The target was YlxR, a small uncharacterized protein from Bacillus subtilis. The site spanned several strands, part of a helix and the neighboring loops, and the binder was an antibody Fv, made of heavy and light variable domains.

Target sequence: MNKHKKIPLRKCVVTGEMKPKKELIRVVRSKEGEISVDPTGKKNGRGAYLTLDKECILAAKKKNTLQNQFQSQIDDQIFDELLELAEKVKK

Starting design: VH: EVQLVQSGAEVKKPGASVKVSCKASGYTFTRYFMHWVRQAPGQGLEWIGGINPYNGDTIYRRKFQGRVTMTADTSTSTVYMELSSLRSEDTAVYYCARNNLLYFDYWGQGTLVTVSS VL: DVQVTQSPSSLSASVGDRVTITCRSSQSIIGLDDYYPLSWYLHKPGKAPQLLIYEASTRASGVPDRFSGSGSGTDFTLTISSLQPEDFATYYCMQGSPNSYTFGQGTKVEIK

This is the structural model for those sequences.
Amino acid sequence: MNKHKKIPLRKCVVTGEMKPKKELIRVVRSKEGEISVDPTGKKNGRGAYLTLDKECILAAKKKNTLQNQFQSQIDDQIFDELLELAEKVKK
Amino acid sequence: EVQLVQSGAEVKKPGASVKVSCKASGYTFTRYFMHWVRQAPGQGLEWIGGINPYNGDTIYRRKFQGRVTMTADTSTSTVYMELSSLRSEDTAVYYCARNNLLYFDYWGQGTLVTVSS
Amino acid sequence: DVQVTQSPSSLSASVGDRVTITCRSSQSIIGLDDYYPLSWYLHKPGKAPQLLIYEASTRASGVPDRFSGSGSGTDFTLTISSLQPEDFATYYCMQGSPNSYTFGQGTKVEIK
Repeated sequence: MNKHKKIPLRKCVVTGEMKPKKELIRVVRSKEGEISVDPTGKKNGRGAYLTLDKECILAAKKKNTLQNQFQSQIDDQIFDELLELAEKVKK
Repeated sequence: EVQLVQSGAEVKKPGASVKVSCKASGYTFTRYFMHWVRQAPGQGLEWIGGINPYNGDTIYRRKFQGRVTMTADTSTSTVYMELSSLRSEDTAVYYCARNNLLYFDYWGQGTLVTVSS
Repeated sequence: DVQVTQSPSSLSASVGDRVTITCRSSQSIIGLDDYYPLSWYLHKPGKAPQLLIYEASTRASGVPDRFSGSGSGTDFTLTISSLQPEDFATYYCMQGSPNSYTFGQGTKVEIK
């Protein structure tokens, strides 16, 4: 008999909405300042979560949401990786 | 070793402008935002604003909006802060500070700006 | 508009004393991975400010372990466990967020 308290929730930094972690994708800033996409959630550092869908990812890019969250420049490659992941989970 | 070296002291009259420089070394200049903080005599620390040196995007405290301009020159790893329409209340030591993740880990030595008639 | 208030405004203490400075924010601000973007700085006349504590409780590199930070929500504390002669200074907390950075008004620590 499994008595887990509840599904872990995280805030989407674009929408402000609390969602189950499985609906979100983590982007992480390492202690060396490197920004990377973290599909497994296992990378060390400080993470921000986004809703894993195309509209949310494009809004984050347009509004510089990740740049502001990490206080760092975000390479376009990060957004390309996020969009590829969103395509994969669609269906 | 991270170093932030600022330009020298300035004396200005009311209504003039001042431009303070902050030259960075010892790290990847465009990876960290640069901020400016001042301290007037007998007062505490006051945040002015910051700049992303990679693309030039800025954020200014509302009190300074319209009077402050921050720029960055990646070829010299230097950030500039220009404050216009100076008043006597702008007399202060001005610091540049490197922003890590929402905290200032390295600071310049300070630049005294004196505004007097 | 985030307001940050430190207490006390000043204090006098002897070498070896335990010193506690509090910082209260008008809003609870939580950063990445639920870390608090609250930091503490030491400032001496004629010198640049120096980072002591970041993320409320993490000691910056090279900072002696007599300095510690704690707190959560809107209430934060800097503690100096055994005051040394070099610790006379003004101490500031700062609440950070992506679009604003607010310092407390400062606490002047004077050594007897």

Numbering runs sequentially along each chain. Binder residues are marked heavy or light, and all others belong to the target. Nothing was measured in a lab: every structure was predicted, and every outcome was computed from the modelled interface.

In the starting model, the light chain formed salt bridges with Arg26 and Arg46, while light Leu32 and heavy Leu101 rested against Arg46 and Phe70. The heavy chain also reached Arg29, Gln67 and Gln73, and both chains met at Gln71. Each variant was made from, and compared with, the best design up to that point, called the working design.

Glutamate in place of light Asp33 was predicted to be neutral. The longer acid in CDR-L1 kept the salt bridge to Arg26 and the hydrogen bond to the Gly47 backbone, while trading packing against Arg46 for contact with Tyr49. Either acid seemed to suit this basic patch, and the aspartate stayed.

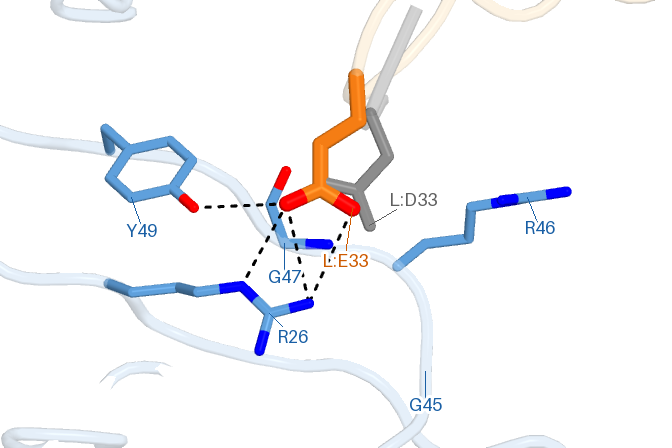
Glutamate (orange) in place of light Asp33 (gray), with target residues in blue, including Arg26, Arg46, Gly47 and Tyr49. These views use one predicted model apiece and draw its polar contacts as dashes; the text follows the consensus of the predictions, so the two can differ.

Tyrosine in place of heavy Asn52 ranked lower and was dropped. The asparagine, in CDR-H2, had hydrogen-bonded to Gln67. The ring instead lay against Gln67, Ser72 and Gln73 and bonded to the Gln73 backbone. These added contacts did not explain the loss, though the ring's bulk may have been awkward here.

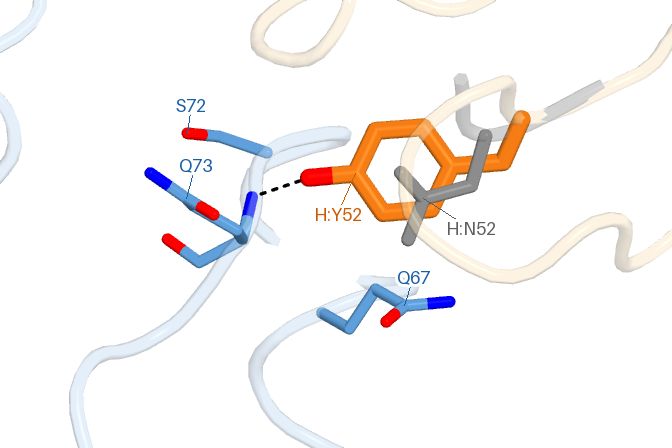
Tyrosine in place of heavy Asn52, beside Gln67, Ser72 and Gln73.

Asparagine in place of heavy Phe33 was predicted to be harmless, but was not kept. In CDR-H1, the phenylalanine had covered Gln67, Gln71 and Ser72. Asparagine confined itself to Gln71, adding hydrogen bonds that may have made up for the lost aromatic surface.

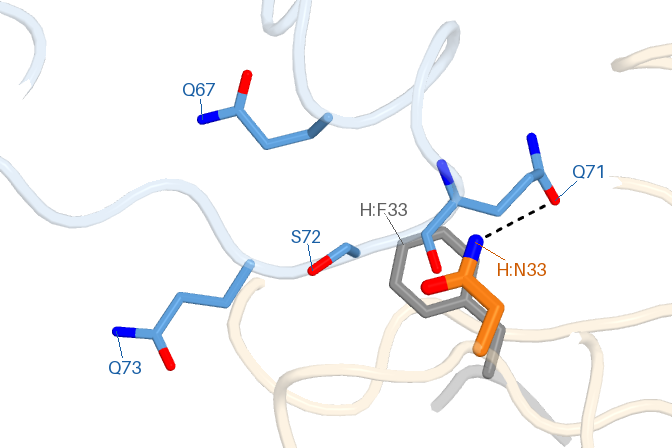
Asparagine in place of heavy Phe33, with Gln67, Gln71, Ser72 and Gln73.

Serine in place of heavy His35 was a predicted loss. Neither residue made a consistent target contact from this CDR-H1 position, yet CDR-H3 was affected: heavy Asn99 and heavy Leu102 let go of Gln71, and heavy Asn100 of Arg29, even as CDR-H1 gained backbone bonds. The histidine, which was retained, may have helped position the neighboring loop.

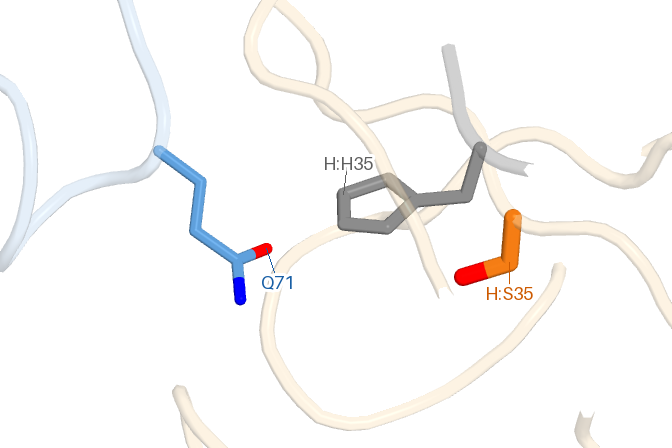
Serine in place of heavy His35, shown with Gln71.

Glutamine in place of heavy Asn52 left the ranking about level and was set aside. The longer amide lost the bond to Gln67 and found no lasting partner, while other heavy residues picked up packing. That bond therefore looked dispensable, suggesting that its loss alone had not been the trouble with tyrosine.

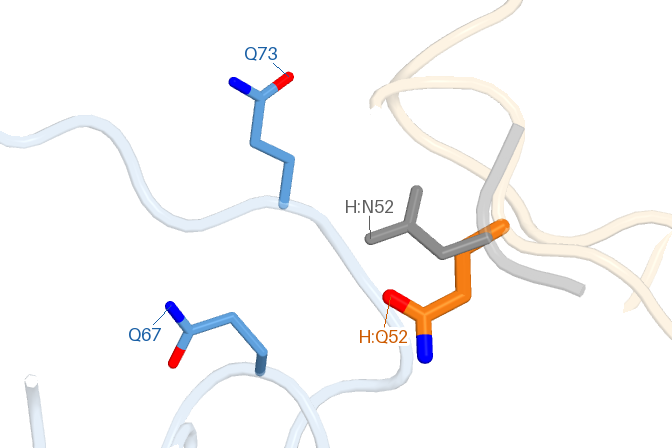
Glutamine in place of heavy Asn52, shown with Gln67 and Gln73.

A variant combining glutamate in place of heavy Tyr32, glycine in place of heavy His35, glutamine in place of heavy Asn52 and glutamine in place of light Tyr101 ranked far lower and was discarded. The antibody could not be placed reliably on the target, so no new contacts could be read. Light Tyr101 had bonded to Gln71, and replacing heavy His35 had already been unfavorable, but no single mutation could be blamed.

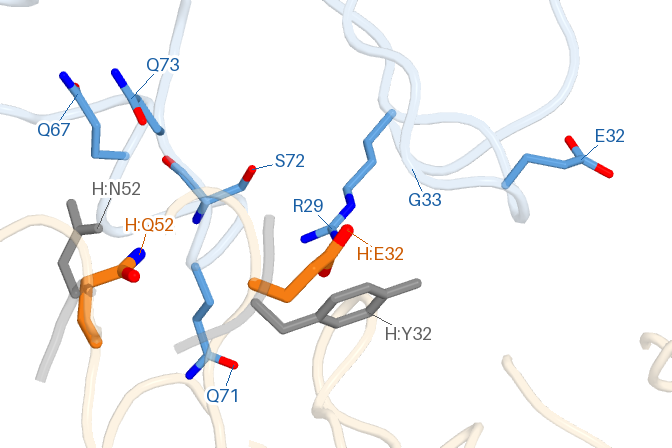
Glutamate in place of heavy Tyr32 and glutamine in place of heavy Asn52, with target residues including Arg29, Glu32, Gln67 and Gln71.

Tryptophan in place of light Glu55 was predicted to be neutral. This CDR-L2 position exchanged its salt bridge with Arg46 for packing against the same residue. Aromatic rings often sit well against arginine, which may have offset the missing charge. The working design did not change.

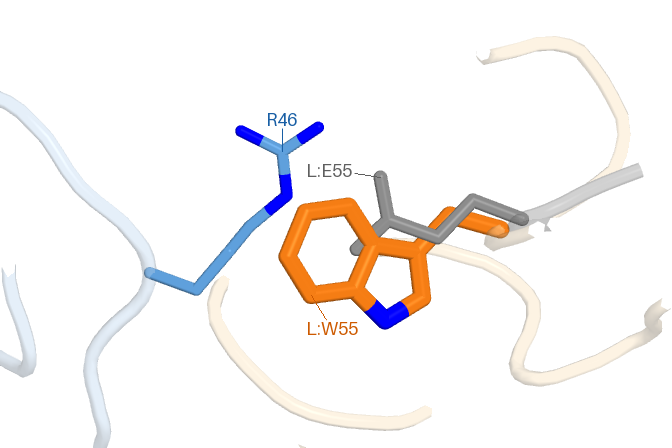
Tryptophan in place of light Glu55, beside Arg46.

With aspartate in place of light Glu55, the ranking again hardly moved. The shorter acid still formed the salt bridge with Arg46, so the position appeared tolerant of different lengths as well as different chemistry. Glutamate remained.

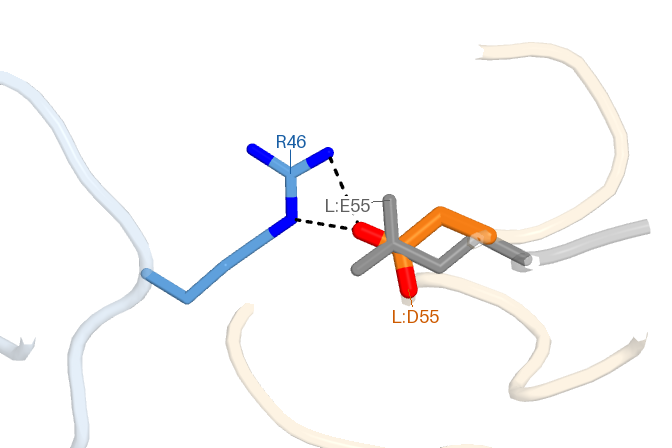
Aspartate in place of light Glu55, beside Arg46.

Glutamine in place of heavy Asn100 gave a slight predicted gain and entered the working design. The asparagine, in CDR-H3, had hydrogen-bonded to Arg29. Glutamine preserved that interaction, added a backbone hydrogen bond with Arg29 and reached the backbone of Lys31. Its extra methylene plausibly brought the amide within range of this target loop.

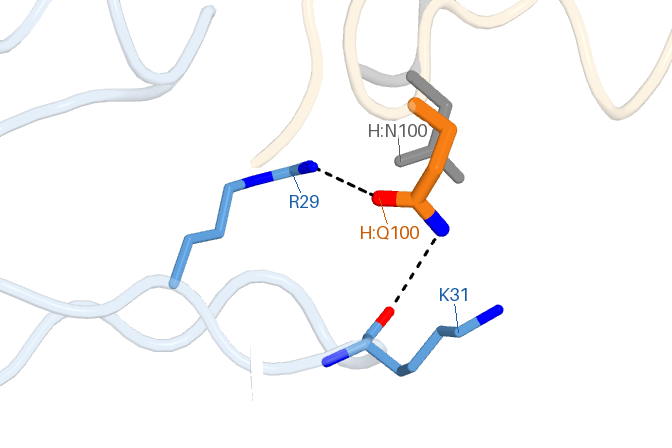
Glutamine in place of heavy Asn100, with Arg29 and Lys31.

Together, lysine in place of heavy Arg31, asparagine in place of heavy Asp57, glutamate in place of light Asp33 and lysine in place of light Tyr35 were predicted to be neutral. Heavy Lys31 left the stretch from Glu32 to Glu34 for a salt bridge with Asp75, and heavy Asn57 had no stable partner. Light Glu33 paired with both Arg26 and Arg46, but light Lys35 put a positive charge next to Arg46. Favorable and unfavorable changes may have cancelled, and the set was not adopted.

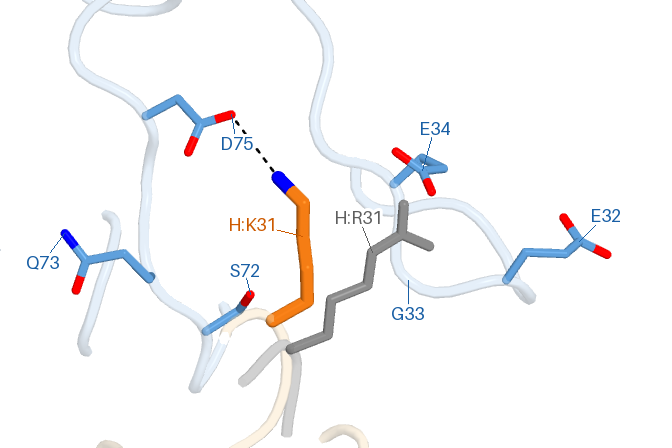
Lysine in place of heavy Arg31, with target residues including Glu32, Glu34, Ser72 and Asp75.

A variant with phenylalanine in place of heavy Tyr32, alanine in place of heavy Thr58, valine in place of heavy Asn99 and glutamate in place of light Asp33 ranked higher, and all four mutations were carried forward. Heavy Phe32 leaned on Glu32, giving up the tyrosine's bonds to the Lys31 and Glu32 backbone. Heavy Val99 replaced a hydrogen bond to Gln71 with packing, while heavy His35 and the backbone of heavy Phe33 now bonded to that glutamine. Light Glu33 added a salt bridge with Arg46, and heavy position 58 still made no regular contact. A better fit around Gln71 or better charge pairing could have contributed, but the credit could not be divided, and light Glu33 alone had earlier been neutral.

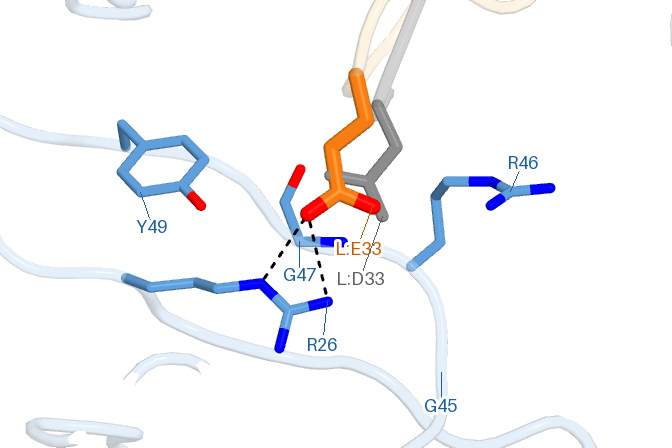
Glutamate in place of light Asp33, with Arg26, Arg46, Gly47 and Tyr49.

Lysine in place of heavy Arg31, now on its own, was predicted to be harmless. Like arginine, it formed a salt bridge with Glu34, lay against Gly33 and kept a backbone bond with Ser72. Either basic residue seemed adequate in this part of CDR-H1, and arginine stayed.

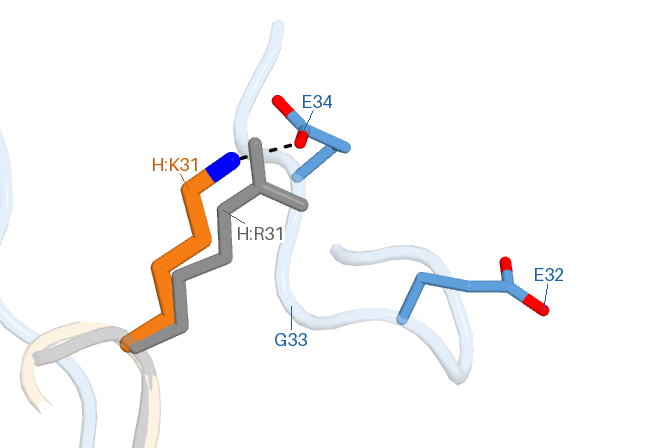
Lysine in place of heavy Arg31, near Glu32, Gly33 and Glu34.

Phenylalanine in place of light Tyr101 was predicted to be beneficial and joined the working design. Removing the hydroxyl from this CDR-L3 ring turned a hydrogen bond to Gln71 into packing, with no contact changes elsewhere. Gln71 already had polar partners in the heavy chain, so the hydroxyl may have cost more to strip of water than its bond repaid.

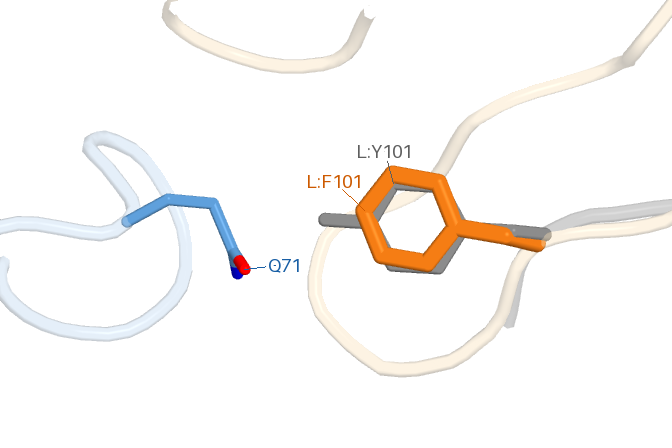
Phenylalanine in place of light Tyr101, beside Gln71.

Combining threonine in place of heavy His35, glutamine in place of heavy Ile59, tyrosine in place of heavy Gln100 and asparagine in place of light Pro98 produced a large predicted loss. Heavy Thr35 lacked the histidine's bond to Gln71, and light Asn98 only grazed Asn68, Gln69 and Gln71, which the proline had engaged. Heavy Gln59 merely brushed Asn68, and several heavy contacts with Gln67 vanished. Heavy Tyr100 spread along Arg29, Ser30 and Lys31, but this apparently could not compensate for the disruption around the helix. None of the mutations was kept.

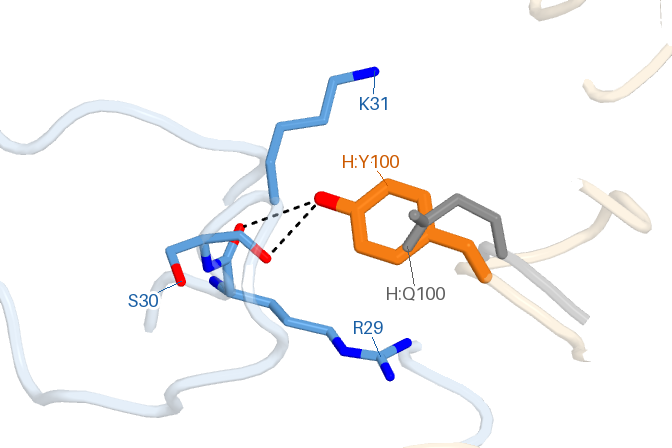
Tyrosine in place of heavy Gln100, with Arg29, Ser30 and Lys31.

Histidine in place of heavy Arg31, tyrosine in place of heavy His35, asparagine in place of heavy Asp57 and threonine in place of heavy Val99 were jointly predicted to be strongly deleterious, and were rejected. Heavy His31 lacked the salt bridge to Glu34, and Gln67 lost its bonds from heavy positions 52, 55 and 57, along with packing from heavy Phe33. Heavy Tyr35 and heavy Thr99 still contacted Gln71. The larger ring might have shifted the nearby loops, though this variant did not isolate its effect.

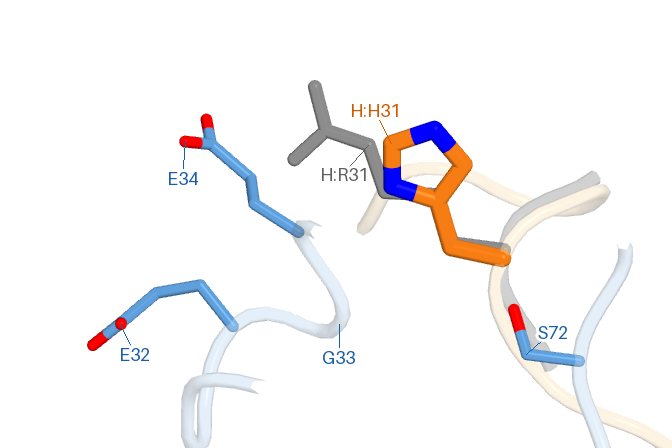
Histidine in place of heavy Arg31, with Glu32, Gly33, Glu34 and Ser72.

Lysine in place of heavy Arg31, tried in the updated working design, ranked about the same and was not taken up. The salt bridge to Glu34 and the backbone bond with Ser72 survived, while packing against Gly33 and Glu34 disappeared, suggesting that this packing mattered little.

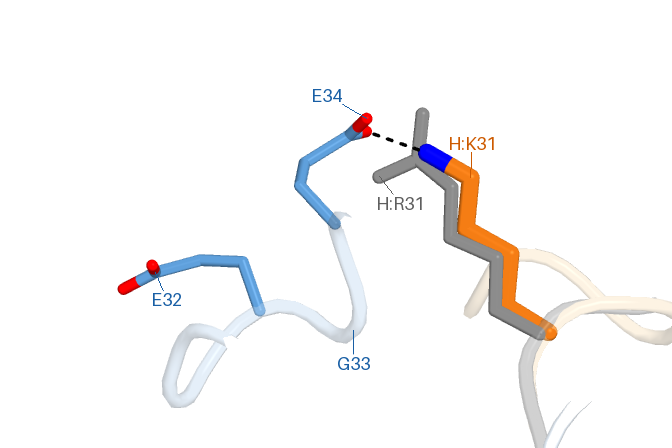
Lysine in place of heavy Arg31, shown with Glu32, Gly33 and Glu34.

The best design overall thus carried heavy Phe32, heavy Ala58, heavy Val99, heavy Gln100, light Glu33 and light Phe101. It ranked far higher than the start, and its interface was predicted with confidence.

Final design: VH: EVQLVQSGAEVKKPGASVKVSCKASGYTFTRFFMHWVRQAPGQGLEWIGGINPYNGDAIYRRKFQGRVTMTADTSTSTVYMELSSLRSEDTAVYYCARVQLLYFDYWGQGTLVTVSS VL: DVQVTQSPSSLSASVGDRVTITCRSSQSIIGLEDYYPLSWYLHKPGKAPQLLIYEASTRASGVPDRFSGSGSGTDFTLTISSLQPEDFATYYCMQGSPNSFTFGQGTKVEIK

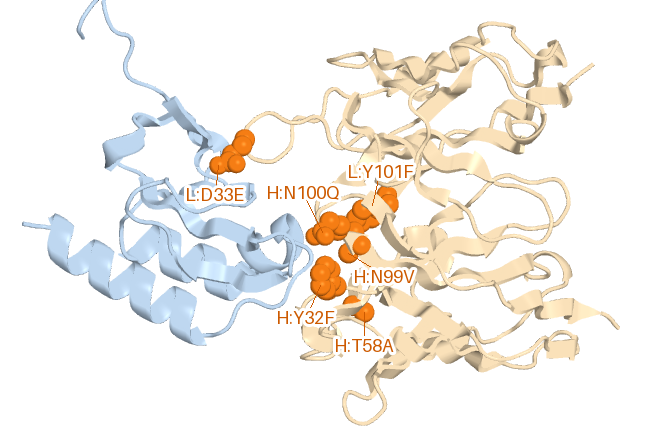
The final complex, with the target in pale blue, the binder in pale orange and the side chains that differ from the start as orange spheres.

Taken together, the predictions favored a binder that surrounded Gln71 with nonpolar side chains, at heavy Phe33, heavy Val99 and light Phe101, while offering it hydrogen bonds from heavy His35 and the backbone. Light Pro98 lay against the adjoining helix, and small polar residues in CDR-H2 met Gln67. At the basic patch, the favored arrangement was an acid at light position 33 facing Arg26, with light Leu32 and heavy Leu101 against Arg46 and Phe70, although those leucines were never varied. Glutamine was slightly preferred to asparagine at heavy position 100, either arginine or lysine served at heavy position 31, and light position 55 accepted either acid or tryptophan.

The predictions argued against tyrosine at heavy position 52 and against replacing heavy His35. Every variant lacking that histidine ranked lower, though only serine was tested alone. Combinations that stripped contacts from Gln67 also fared badly, so the safer course in these models was to preserve the fit along the stretch from Gln67 to Gln71.